Q: The target is the NADH-ubiquinone oxidoreductase 24 kDa subunit homolog C11E3.12, mitochondrial, from Schizosaccharomyces pombe.

Target sequence: MKPIRFFKPENLQLAKAILARYPLRFQSAALVPLLDLAQRQHGTWIPPTAMYEIASLAGVSIDYVHSLILAYPNDFFWRPKKPRVRICNSWMCQQAAEEQGNSNWDSQCRSVATKYGFDVENTGCLGNCFQGPAMWINDKIYGVNTKEKLVDIMEALTQKKN

Starting nanobody, numbered sequentially along its chain: EVQLVESGGGLVQPGGSLRLSCAASGFTFSDQAMGWFRQAPGQEREFVALILWSGGNTDYEDSAKGRFTISRDNAKNTVYLQMNSLKPEDTGVYFCAASWGIYLDSRGYQYWGQGTQVTVSS

A: Every structure and binding outcome discussed here is computed, not measured.

Q: The first round makes I102Q in the binder's CDR3. How does it fare?

A: It ranks far worse, so the starting design remains the baseline. I102 rests against the target's L19, L24 and Q27, and its backbone hydrogen-bonds to that of target L57. With glutamine, the prediction gives no reliable binding pose, so there are no new contacts to compare. A polar amide is probably a poor match for this leucine-rich patch.

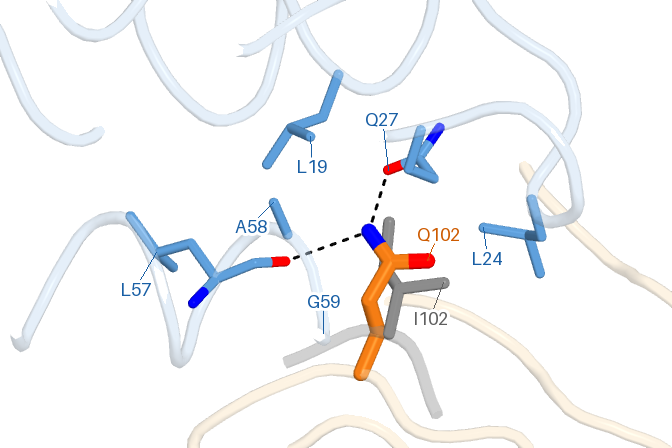
I102Q, with the old side chain in gray, the new one in orange, and target residues L19, L24, Q27, L57, A58 and G59 in blue. The close-ups each come from a single predicted structure, whose polar contacts are dashed; the text counts only contacts that most of the models share.

Q: What about L104Y, in the same loop?

A: It comes out behind in the prediction and is dropped. Tyrosine lies against target R25, as leucine does. Binder I102 gains a backbone hydrogen bond with target G59 and binder Y103 reaches target M1, but the binder's Y60 loses its backbone hydrogen bond to R25. The new side chain may not fit without shifting its surroundings.

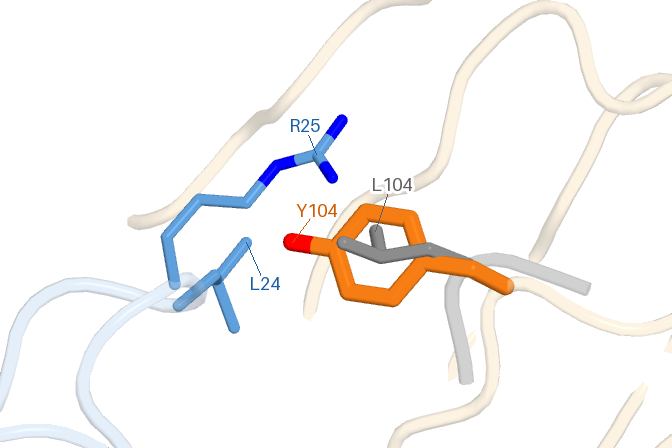
L104Y beside target residues L24 and R25.

Q: And L104M?

A: The ranking is about the same, and leucine stays. Methionine touches target L24 instead of R25, while binder W53 adds a hydrogen bond to the backbone of target K16. The flexible chain seems merely to trade one neighbor for another.

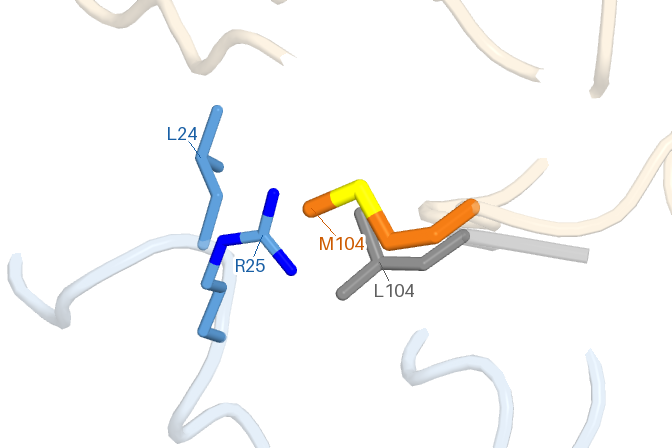
L104M with target residues L24 and R25.

Q: What does L104F do?

A: Predicted affinity increases greatly, and this becomes the baseline. Phenylalanine contacts both L24 and R25 of the target, where leucine, methionine and tyrosine each reach only one. Binder W53 bonds to the target's K16 backbone, and binder K65 no longer sits near the like charge of R25, though each of those effects also appears in a variant that brings no gain. The likelier explanation is a flat, nonpolar ring that covers both target side chains with no hydroxyl to accommodate.

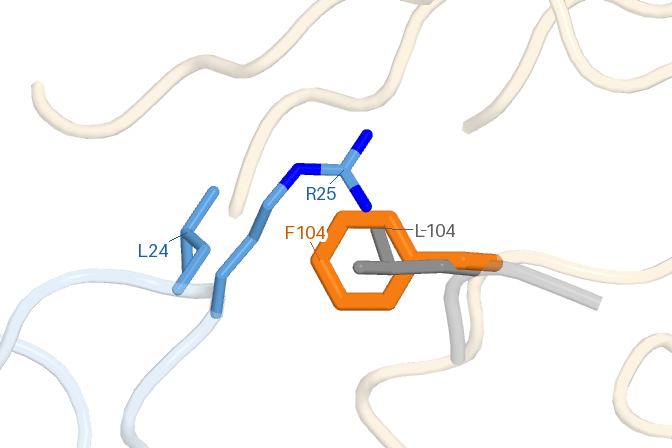
L104F next to target residues L24 and R25.

Q: With F104 in place, how does Q32H in CDR1 rank?

A: About level with the baseline, so it is not kept. Neither glutamine nor histidine makes a lasting contact with the target. Binder W100 picks up contacts with target E53 and L57, without a clear benefit.

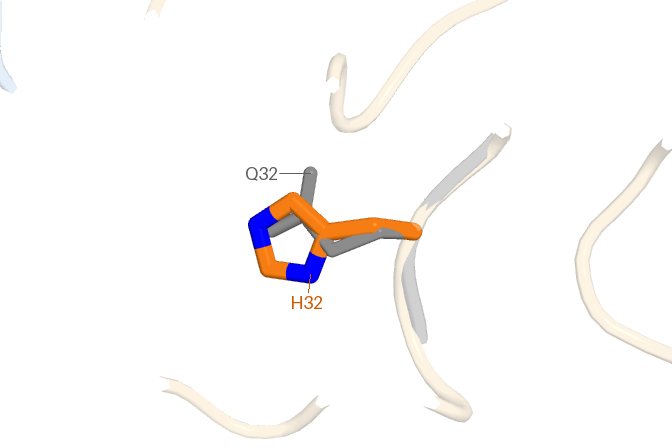
Q32H, with no target residue close enough to be drawn.

Q: And Q32W?

A: This change is computed to be favorable and joins the baseline. Tryptophan reaches target P3, and aromatic faces generally pair well with proline rings. Binder W100 also settles against target L12 and L57 and hydrogen-bonds to E53. In exchange, binder L50 loosens from target L24, and binder W53 loses its bond to the K16 backbone. The benefit may come from both the proline contact and a better seated W100.

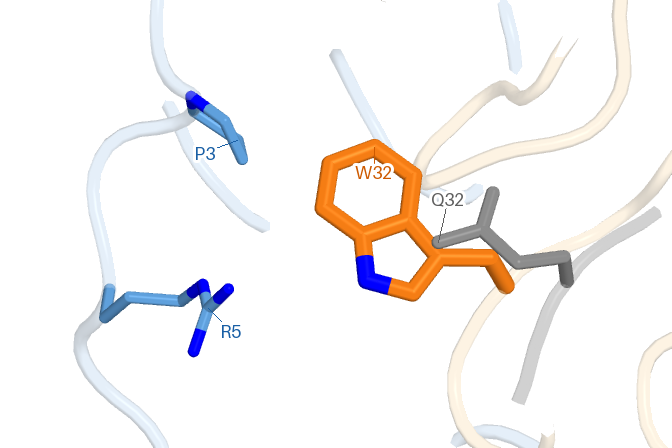
Q32W with target residues P3 and R5.

Q: What happens with W32L?

A: Predicted affinity decreases, so W32 stays. Leucine has no steady hold on the target, and binder W100 gives up its contacts with target L12, E53 and L57, while the earlier contacts of binder L50 and W53 return. This reversal suggests that hydrophobicity alone is not enough here, and that tryptophan's reach matters.

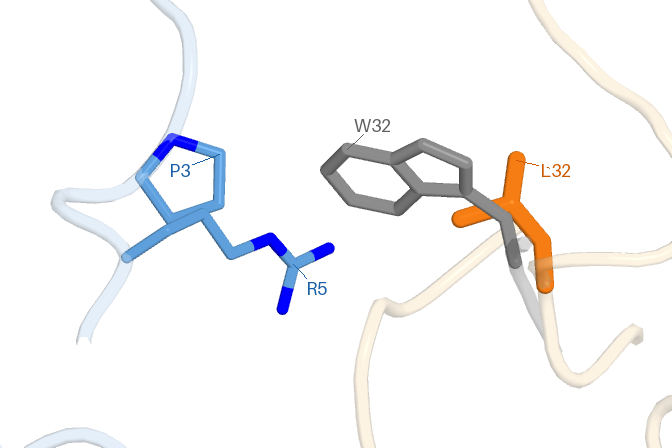
W32L with target residues P3 and R5.

Q: Back in CDR3, how does Y103M compare?

A: It ranks about the same and is set aside. Tyrosine lies against target S56 and G59 and hydrogen-bonds to the S56 backbone, whereas methionine only grazes G59. Binder I102 gains a backbone bond with G59, but binder N57 and F104 lose contact with target L24, and binder Y60 loses its bond to R25. The contacts do not explain why these losses cost so little.

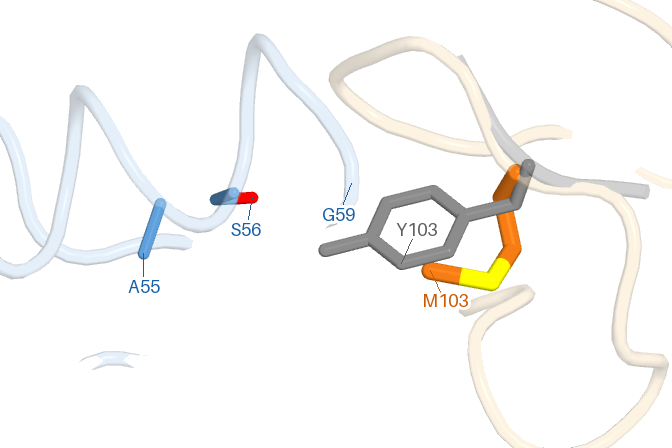
Y103M near target residues A55, S56 and G59.

Q: And Y103F?

A: Predicted affinity is essentially unchanged, so tyrosine remains. Phenylalanine keeps the ring against target S56 and G59 but lacks the hydrogen bond, which suggests that tyrosine's hydroxyl contributes little.

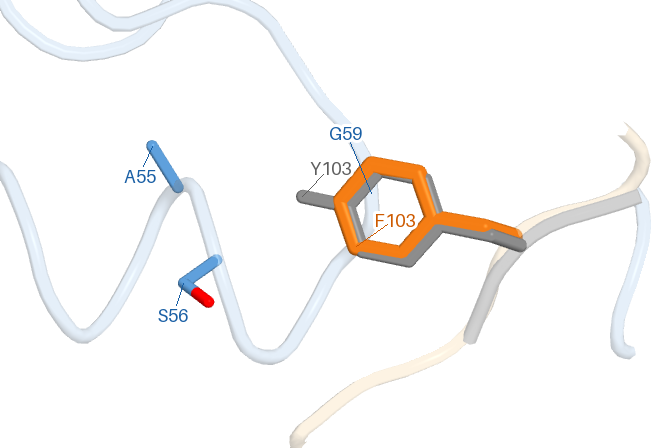
Y103F near target residues A55, S56 and G59.

Q: What about Y103W?

A: It comes out ahead in the prediction and is carried forward with W32 and F104. Tryptophan preserves the contacts with target S56 and G59, including the hydrogen bond to the S56 backbone, and extends to target V60. None of the other side chains tried here reaches that valine, so the added nonpolar contact is a plausible source of the gain.

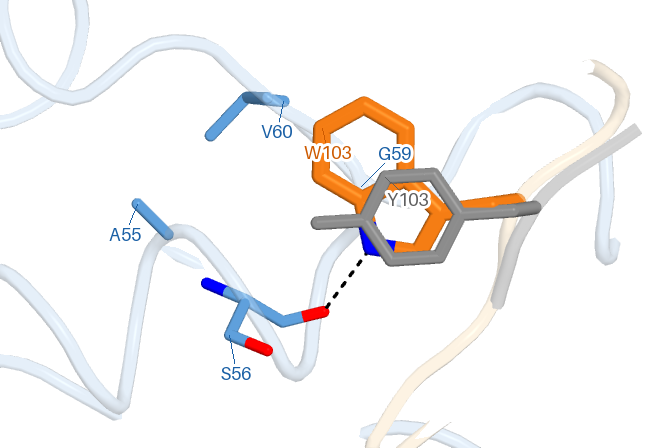
Y103W with target residues A55, S56, G59 and V60.

Q: The next round makes L50V in CDR2. What is the result?

A: There is no real difference in rank, and L50 is retained. Both side chains only brush target L24, so shortening this one probably removes little from the interface.

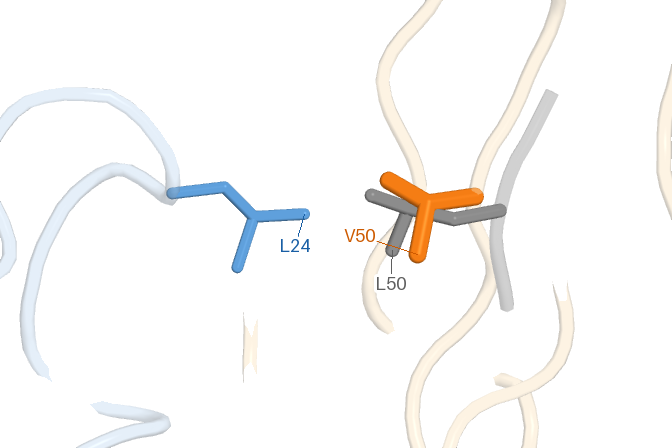
L50V beside target residue L24.

Q: How about the CDR2 pair L52T/N57S?

A: It comes out roughly even, leaving the baseline as it is. Both smaller residues still meet target L24. Binder W53 and I102 lose contact with target L19, and binder D59 no longer lies closely against target R25, although their salt bridge persists. The pair appears to be tolerated, but the contacts do not show why those losses carry no penalty.

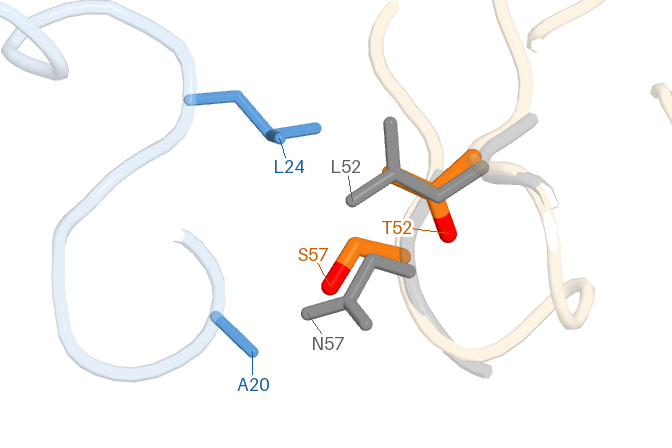
L52T/N57S with target residues A20 and L24.

Q: What does D31Q/N57G do, across CDR1 and CDR2?

A: It is computed to be unfavorable, and neither change is kept. Binder position 31 still hydrogen-bonds to target K16 through its backbone, while glycine at 57 gives up most of the contact with target L24. Binder W100 gains contact and a backbone hydrogen bond with K16. However, binder Y60, W103 and F104 lose their links to target R25, V60 and L24, respectively. Glycine may loosen CDR2, but the effects of the two changes cannot be separated.

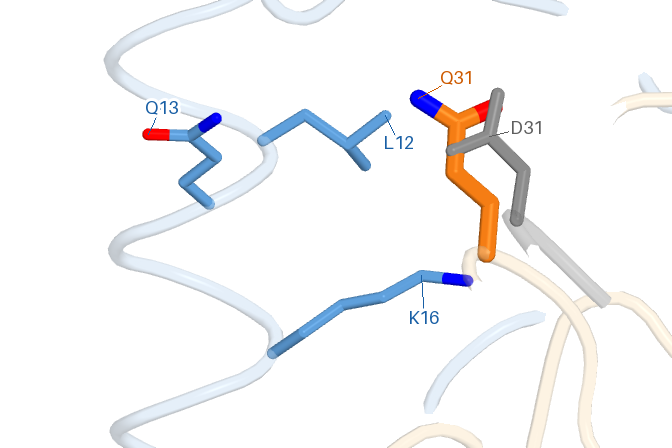
D31Q with target residues L12, Q13 and K16.

Q: And D59Q/W103L, in CDR2 and CDR3?

A: It ranks far worse, so the baseline holds. Glutamine at 59 touches target L24 and R25 but, being neutral, cannot keep aspartate's salt bridge to R25. Leucine at 103 makes no stable contact where tryptophan covers target S56, G59 and V60. Binder Y60 also loses its bond to R25, and new contacts between binder Q110 and target M1 evidently do not compensate. The missing charge, the missing ring or both could be responsible.

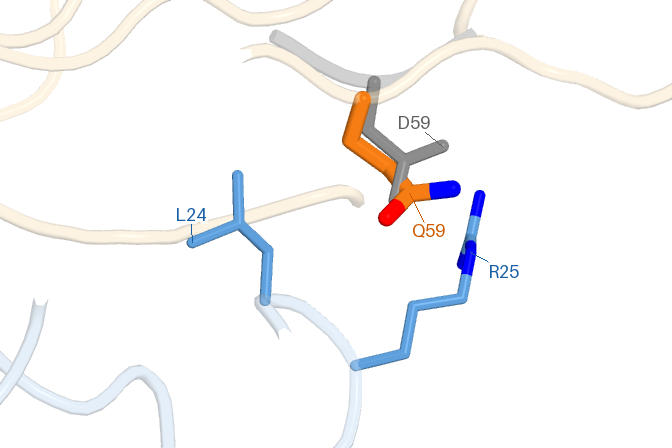
D59Q with target residues L24 and R25.

Q: Which design ranks best overall?

A: The one carrying Q32W/Y103W/L104F. It ranks far better than the start, and its interface is predicted with confidence.

Its sequence: EVQLVESGGGLVQPGGSLRLSCAASGFTFSDWAMGWFRQAPGQEREFVALILWSGGNTDYEDSAKGRFTISRDNAKNTVYLQMNSLKPEDTGVYFCAASWGIWFDSRGYQYWGQGTQVTVSS

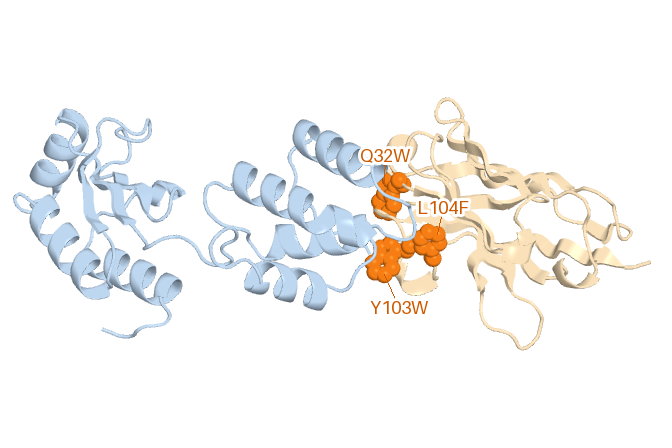
The whole final complex, with the target in pale blue, the binder in pale orange and the side chains that differ from the start as orange spheres.

Q: What does this target want from a binder?

A: The predictions favor nonpolar cover for the target's L19 and L24, with binder I102 touching both and F104 spanning L24 and R25. They also favor tryptophan at binder positions 32 and 103, where it can reach target P3 and V60. Binder W53 and W100 supply further aromatic contacts, and D59 pairs with the positive charge of target R25, although no round isolates these three. Binder positions 50, 52 and 57 accept the modestly smaller valine, threonine and serine.

The predictions argue against glutamine at 102, tyrosine at 104 and leucine in place of W32. They also disfavor D31Q/N57G and, more strongly, giving up the charge at 59 together with the large ring at 103.